Engineer: The target is the Gll2299 protein from Gloeobacter: MEPDFSQPTFPPQGAAAELERAAHGLLFPSETDAPFEAFEWPVFELNPEQLLENTGHPPDMAVSALDLDAFFAPACREADWQEPRQRATAQRFQALLGTLKNALDEIKVYRVGGVEADVYIVGLNQEGTLSGLKTRIVET

The starting design is an 80-residue minibinder: QSEEYQKRMRRYAREVYRQASRKYGPSQQLGRDVLVFFRAVRAADLRLSLPQLLRGFAVHLAEARAARAAARLGLDPRRQ

In silico complex, binder last:
Amino acid sequence: MEPDFSQPTFPPQGAAAELERAAHGLLFPSETDAPFEAFEWPVFELNPEQLLENTGHPPDMAVSALDLDAFFAPACREADWQEPRQRATAQRFQALLGTLKNALDEIKVYRVGGVEADVYIVGLNQEGTLSGLKTRIVET
Amino acid sequence: QSEEYQKRMRRYAREVYRQASRKYGPSQQLGRDVLVFFRAVRAADLRLSLPQLLRGFAVHLAEARAARAAARLGLDPRRQ
């Protein structure tokens, strides 16, 4: 029997499932586009040290906090020059941001890394544990 | 179960986790132990104070840790 090394003890419920659906097929724009991955962590609070531990990053990796609205603002922006498809994508990001705010309390956004970074959007679900979305950015 | 009860249980779970993590260190396993305990409390509709929950969780945690230790020792299939 081969063990499942990545299987979580508690399958995603409620908030994580809702976030996965809301983000499905969206790619967060940076120098590379990256999908979102929903997650649920069975912990009731988090700090940068625990974040690195929970995600398997080295303990000395750079962690910074981002503003949630500022992080999503470029992706949510609609402009006259956009094609209908681009505008529809912006509207999906607006809906995703709304879903995040409705599903989670006390949302924090953590950037882990340098030029290439993982971004964790984390908040408290209805049971008081942490749920959120992960994506990746490249900014040179 | 009322909305007020649910909010109180969420607040208590965070405090139980916080206090236990000072003693054992924060971890996902500790969080799972707290979550399982509080799900059982809610399912049984228990109306316990925070001190009662802290004591109850201490017992729950000791049992969970002992069960995990026994499982590591009891890999022998003869018990099957």
């Amino acid at each position: 029997m081969e063990p499942d090394f990545s299987q979580p003890t508690f399958p995603p419920q409620g908030a994580a499932a809702e976030l996965e659906r809301a983000a499905h097929g969206l790619l967060f724009p940076s120098e590379t586009d990256a999908p979102f991955e929903a997650f649920e962590w069975p912990v009731f609070e988090l700090n940068p040290e625990q974040l690195l531990e929970n995600t398997g990053h080295p303990p000395d990796m750079a962690v910074s906090a981002l503003d949630l609205d500022a992080f999503f603002a470029p992706a949510c922006r609609e402009a006259d020059w956009q094609e209908p498809r681009q505008r529809a994508t912006a509207q999906r990001f607006q809906a995703l941001l709304g879903t995040l705010k409705n599903a989670l309390d006390e949302i924090k956004v953590y950037r882990v890394g340098g030029v290439e970074a993982d971004v964790y959007i984390v908040g408290l679900n209805q049971e008081g544990t942490l749920s959120g979305l992960k994506t990746r950015i490249v900014e040179t | 179960q009322s909305e007020e009860y649910q909010k109180r249980m969420r607040r208590y779970a965070r405090e139980v986790y916080r206090q236990a993590s000072r003693k054992y260190g924060p971890s996902q396993q500790l969080g799972r132990d707290v979550l399982v305990f509080f799900r059982a409390v809610r399912a049984a509709d228990l109306r316990l104070s925070l001190p009662q929950l802290l004591r109850g969780f201490a017992v729950h945690l000791a049992e969970a840790r002992a069960a995990r230790a026994a499982a590591r020792l009891g890999l022998d299939p003869r018990r099957q």

How does it sit?

Analyst: Every structure and binding outcome here is computed, not measured. The binder's first two helices meet two target loops. Ala13, Arg14, Tyr17 and Val34 gather around the target's Phe44, while Arg10, Leu35, Arg39 and Arg42 reach the turn at its Glu127. The binder's Arg14 and Arg18 form salt bridges with the target's Glu106 and Glu45.

Engineer: The first mutant has phenylalanine in place of Tyr17, which lies against the target's Val43, Phe44 and Glu45. Is it worth synthesizing for tighter binding?

Analyst: No, it is predicted to bind far worse, with no reliable pose. The ring survives and only a hydroxyl goes, so the contacts don't explain the drop. The starting design remains the current lead.

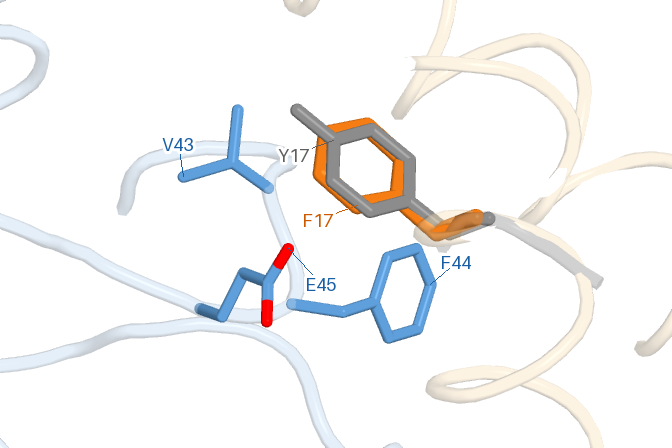
Phenylalanine in place of Tyr17 by the target's Val43, Phe44 and Glu45, with the old side chain gray, the new one orange and target residues blue. Dashes in these pictures mark polar contacts in a single prediction; some don't hold up in repeat predictions, and the text doesn't count them.

Engineer: How does lysine in place of Arg39, a salt-bridge partner of the target's Glu127, rank against the current lead?

Analyst: Far below it in predicted binding, and its placement is uncertain. Lysine keeps the charge, but may lack the reach and multiple hydrogen bonds that arginine offers here.

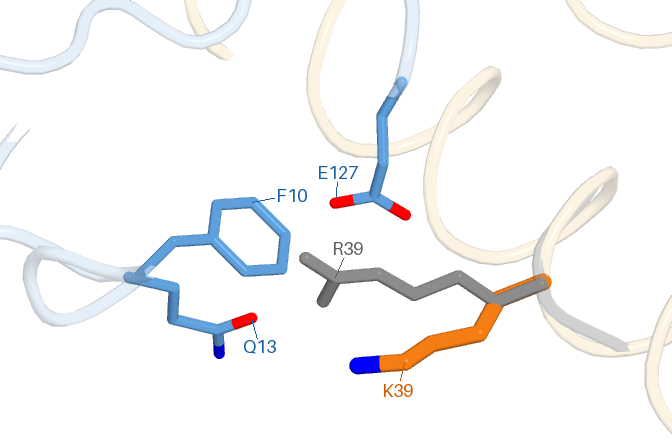
Lysine in place of Arg39, overlaid on the earlier pose near the target's Phe10, Gln13 and Glu127.

Engineer: Take leucine in place of Arg10 and isoleucine in place of Leu35. Arg10 lies along the target's Gln126 to Gly128, and Leu35 touches its Glu127 and Thr129. Does affinity improve?

Analyst: No, predicted affinity drops steeply, and no convincing complex forms. Leucine may suit that polar turn poorly, or isoleucine's branching may spoil the fit. The two effects can't be separated.

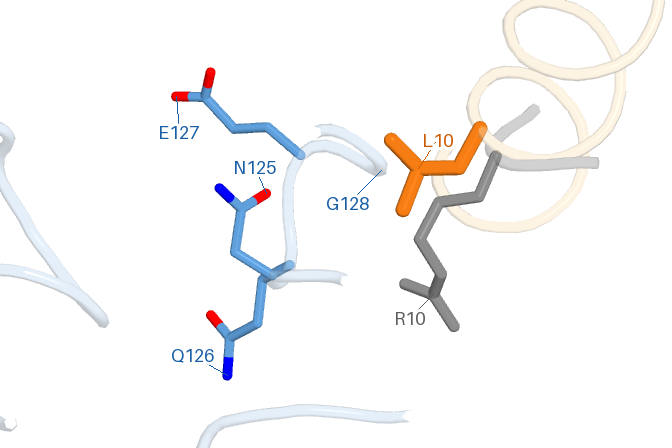
Leucine in place of Arg10 beside the target's Asn125 to Gly128.

Engineer: What about tyrosine in place of Pro26, a loop residue touching the target's Gln50, and glutamine in place of Ala40, which has no lasting target contact? Does the complex tighten or loosen?

Analyst: The modelled complex tightens, making this the current lead. Tyr26 still meets Gln50, Gln40 stays off the target, and the binder's Arg14 leaves the target's Leu124. The larger ring may cover more surface, though neither substitution is seen alone.

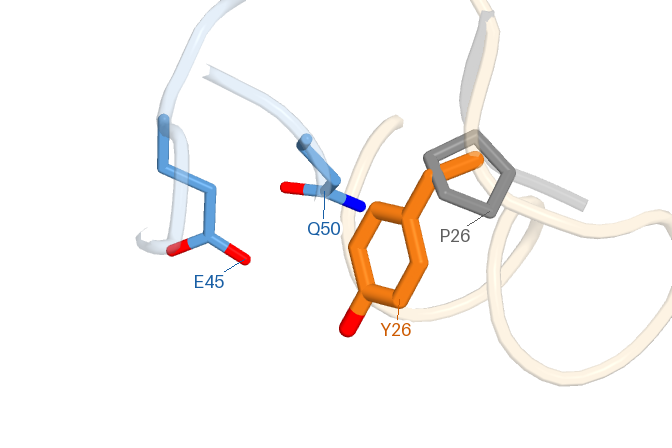
Tyrosine in place of Pro26 near the target's Glu45 and Gln50.

Engineer: Next come methionine in place of Arg18, which pairs with the target's Glu45, and asparagine in place of Tyr26, which rests on its Gln50. Does recognition improve?

Analyst: No, predicted recognition is far worse. Both new side chains only graze those partners. The binder's Arg10 trades a backbone hydrogen bond with the target's Gln126 for a salt bridge with Asp105, Arg14 loses Glu106, and Tyr17 loses Val43. Removing a charge and a ring together seems to unsettle the wider interface.

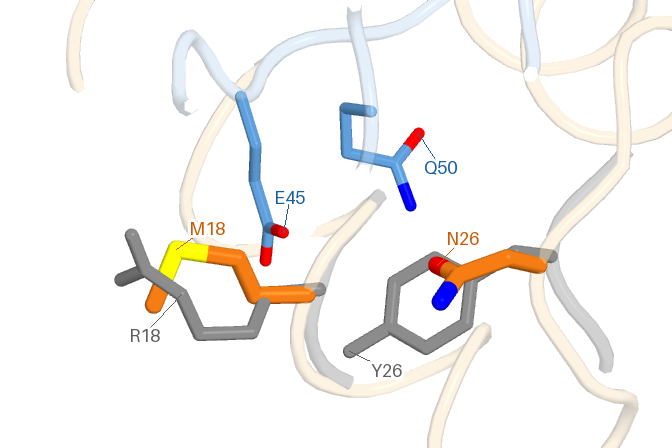
Methionine in place of Arg18 and asparagine in place of Tyr26 near the target's Glu45 and Gln50, with the old binder overlaid on the new pose.

Engineer: Does serine in place of Tyr17, with alanine in place of Leu35, reduce binding? The originals cover the target's Val43 to Glu45, and its Glu127 and Thr129, respectively.

Analyst: Yes, predicted binding falls sharply, leaving no dependable pose. Both side chains shrink, which probably strips away much of the buried surface.

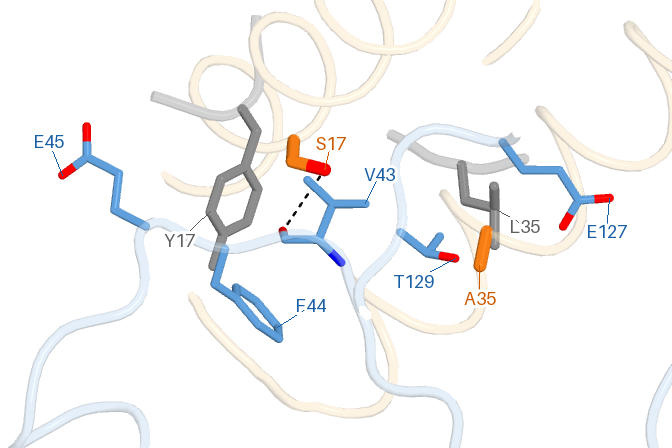
Serine in place of Tyr17 and alanine in place of Leu35 by the target's Val43 to Glu45, Glu127 and Thr129.

Engineer: Ala13 touches the target's Phe44, and Gly31 just brushes its Pro42 and Phe44. Is glutamate in place of Ala13, with asparagine in place of Gly31, worth making?

Analyst: No, it is expected to bind far worse, and the model cannot place it reliably. Glutamate may be repelled by the target's Glu127, and asparagine may crowd a spot where glycine lets the helix come close.

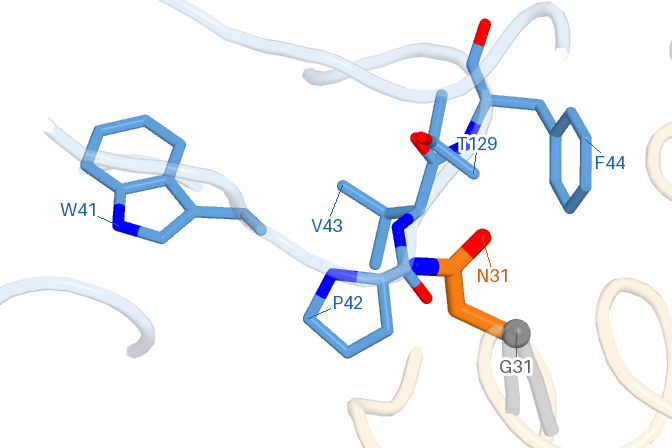
Asparagine in place of Gly31, overlaid on the earlier pose by the target's Trp41 to Phe44 and Thr129.

Engineer: Where does asparagine in place of Arg10, with valine in place of Ala13, rank? Arg10 hydrogen-bonds to the target's Gln126 backbone, and Ala13 meets its Phe44.

Analyst: Far below the current lead in the predictions, with no settled pose. Asparagine may be too short to reach that backbone, and valine, branched near the main chain, may sit awkwardly in the helix.

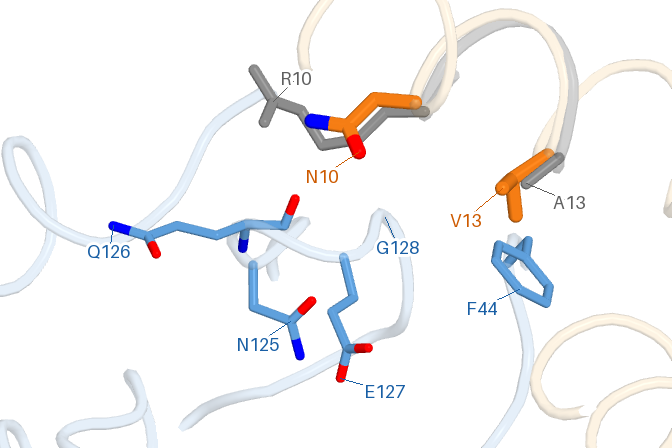
Asparagine in place of Arg10 and valine in place of Ala13, overlaid on the earlier pose by the target's Phe44 and Asn125 to Gly128.

Engineer: Consider tyrosine in place of Arg18 and serine in place of Gln28. Arg18 pairs with the target's Glu45, while Gln28 touches its Pro42 and hydrogen-bonds to its Asn54. Is affinity higher?

Analyst: No, computed affinity is much lower and the pose is uncertain. Tyrosine cannot form the salt bridge, and serine probably falls short of Asn54. Either could be responsible.

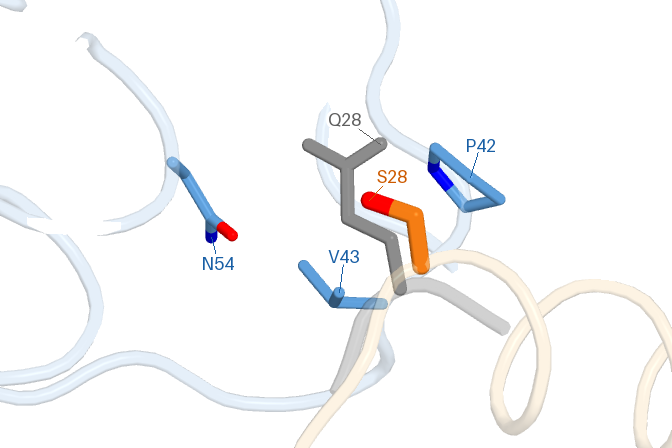
Serine in place of Gln28 near the target's Pro42, Val43 and Asn54.

Engineer: The binder's Arg42 forms a salt bridge with the target's Glu127. Does proline in place of Arg42 tighten or loosen the complex?

Analyst: It greatly loosens the modelled complex, and no clear pose remains. Proline lacks the backbone hydrogen a helix needs, so distortion of the second helix may matter more than the lost charge.

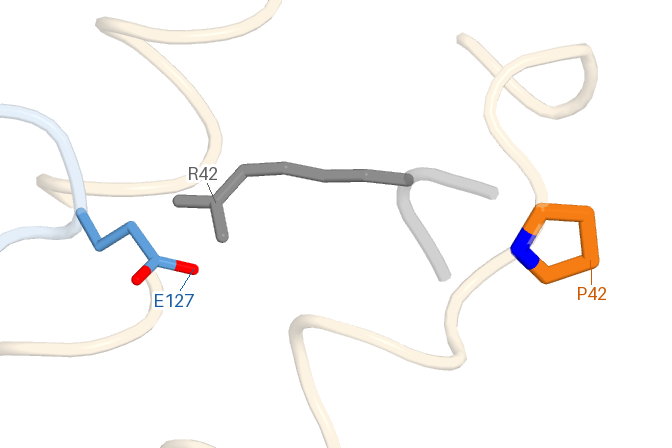
Proline in place of Arg42, overlaid on the earlier pose near the target's Glu127.

Engineer: Is recognition better with valine in place of Gln28 and tyrosine in place of Arg39? Gln28 contacts the target's Pro42 and Asn54, and Arg39 its Glu127.

Analyst: No, it is predicted to be much worse, without a trustworthy arrangement. Valine's side chain cannot hydrogen-bond and tyrosine is uncharged, so two polar links are presumably lost together.

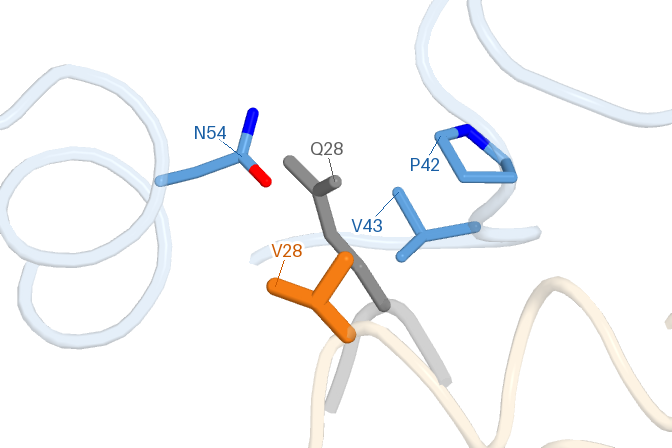
Valine in place of Gln28, overlaid on the earlier pose by the target's Pro42, Val43 and Asn54.

Engineer: Now serine in place of Gln28 comes with phenylalanine in place of Leu35, affecting contacts with the target's Pro42 and Asn54, and its Glu127 and Thr129. Is binding reduced?

Analyst: Yes, heavily in the prediction, and the mutant finds no definite position. Serine again shortens the reach toward Asn54, while phenylalanine may be too bulky for leucine's space.

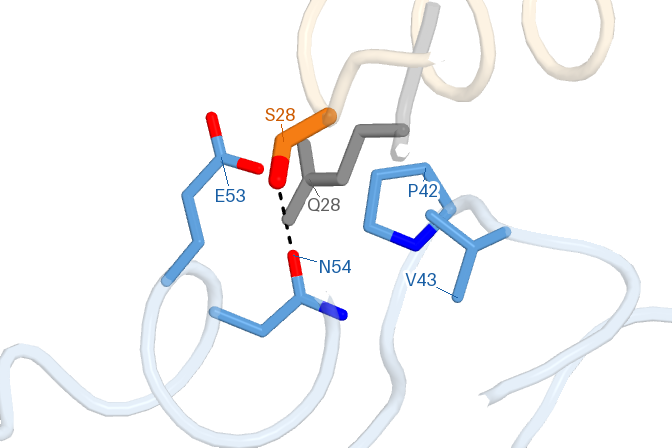
Serine in place of Gln28 by the target's Pro42, Val43, Glu53 and Asn54.

Engineer: Would arginine in place of Gln28 and glutamate in place of Arg32 be worth synthesizing? Both originals touch the target's Pro42, and Gln28 also bonds to its Asn54.

Analyst: No, the prediction is plainly weaker binding. Both new residues still touch Pro42, but the hydrogen bond to Asn54 is gone. That loss may contribute, as may adding negative charge near an acidic target surface.

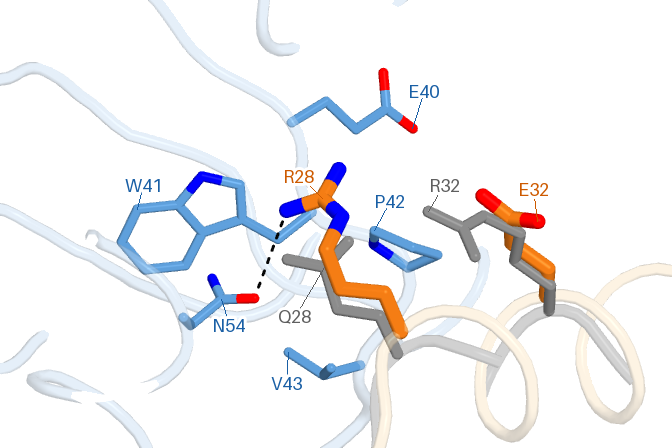
Arginine in place of Gln28 and glutamate in place of Arg32 along the target's Glu40 to Val43 and Asn54.

Engineer: How does lysine in place of Ala13, with alanine in place of Leu54, rank? Ala13 touches the target's Phe44, while Leu54, in the binder's third helix, has no regular target contact.

Analyst: Above the current lead in predicted binding, so it takes over. Lys13 keeps the Phe44 contact and hydrogen-bonds to the target's Glu127 backbone. The binder's Leu35 now meets Phe44 too, while its Arg42 loses the Glu127 salt bridge. Lysine's carbon chain and charged tip plausibly serve both loops, though Ala54, still away from the target, could help indirectly.

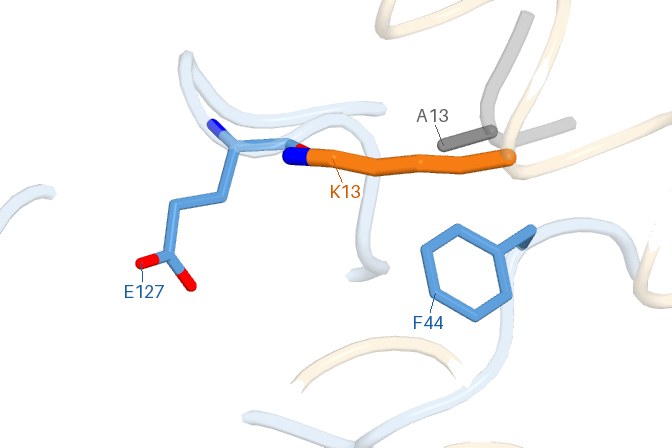
Lysine in place of Ala13 near the target's Phe44 and Glu127.

Engineer: On this background, does phenylalanine in place of Tyr17 improve affinity? The tyrosine still lies on the target's Val43 to Glu45.

Analyst: Yes, predicted affinity rises, and this becomes the current lead. Phe17 keeps all three contacts, and the binder's Tyr26 gains a hydrogen bond to the target's Glu45 backbone. Dropping the hydroxyl may make room for Tyr26, which the starting design lacks. That could be why the same substitution fares so differently there.

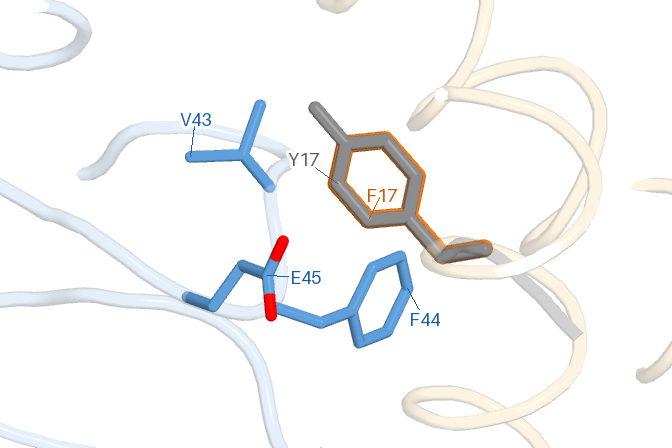
Phenylalanine in place of Tyr17 by the target's Val43, Phe44 and Glu45.

Engineer: Take tyrosine in place of Phe17, on that same target stretch, and alanine in place of Val36, which makes no consistent target contact. Tighter or looser?

Analyst: The modelled complex is looser, so the current lead stands. Tyr17 touches the same residues and Ala36 stays clear, but Tyr26 loses its bond to the target's Glu45 backbone. That fits the hydroxyl interfering, although Ala36 may also contribute.

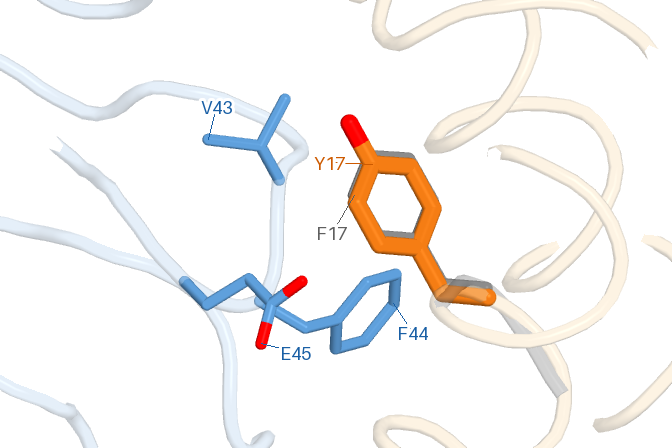
Tyrosine in place of Phe17 by the target's Val43, Phe44 and Glu45.

Engineer: Which design is best overall?

Analyst: The one carrying Lys13, Phe17, Tyr26, Gln40 and Ala54. It is predicted to bind far better than the start, with a confidently modelled interface. Its sequence is: QSEEYQKRMRRYKREVFRQASRKYGYSQQLGRDVLVFFRQVRAADLRLSLPQLARGFAVHLAEARAARAAARLGLDPRRQ

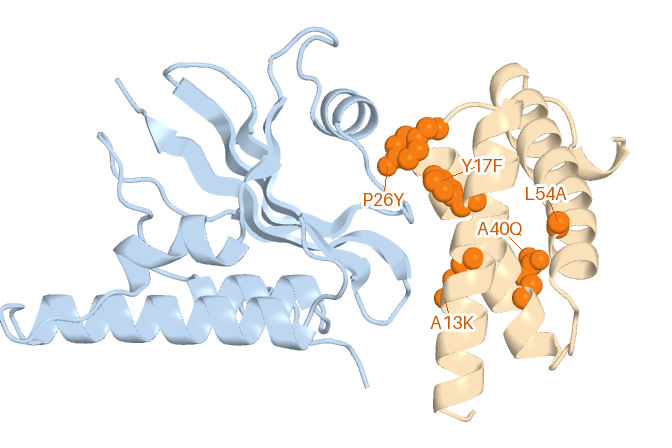
The final complex, with the target pale blue, the binder pale orange and side chains that differ from the start as orange spheres.

Engineer: What does this target want from a binder?

Analyst: The predictions favor enclosing the target's Phe44 with the binder's Phe17, Val34, Leu35 and the carbon chains of Lys13 and Arg14. Around that core they favor long, positive side chains: Arg10 and Lys13 bond to the target's backbone at Gln126 and Glu127, while Arg14 and Arg18 pair with its Glu106 and Glu45. The binder's Tyr26 and Gln28 supply hydrogen bonds to the target's Asn54, and Gln28 and Arg32 cover its Pro42. Phenylalanine is preferred at position 17 only in the later design, with Tyr26 and Lys13 present.

The predictions disfavor proline in the second helix and replacing Arg39, even though its salt bridge is not among the final contacts. They also argue against glutamate at binder positions 13 or 32, shorter side chains at 10, 26 or 28, and replacing Gly31 or Leu35, although those warnings all rest on paired substitutions.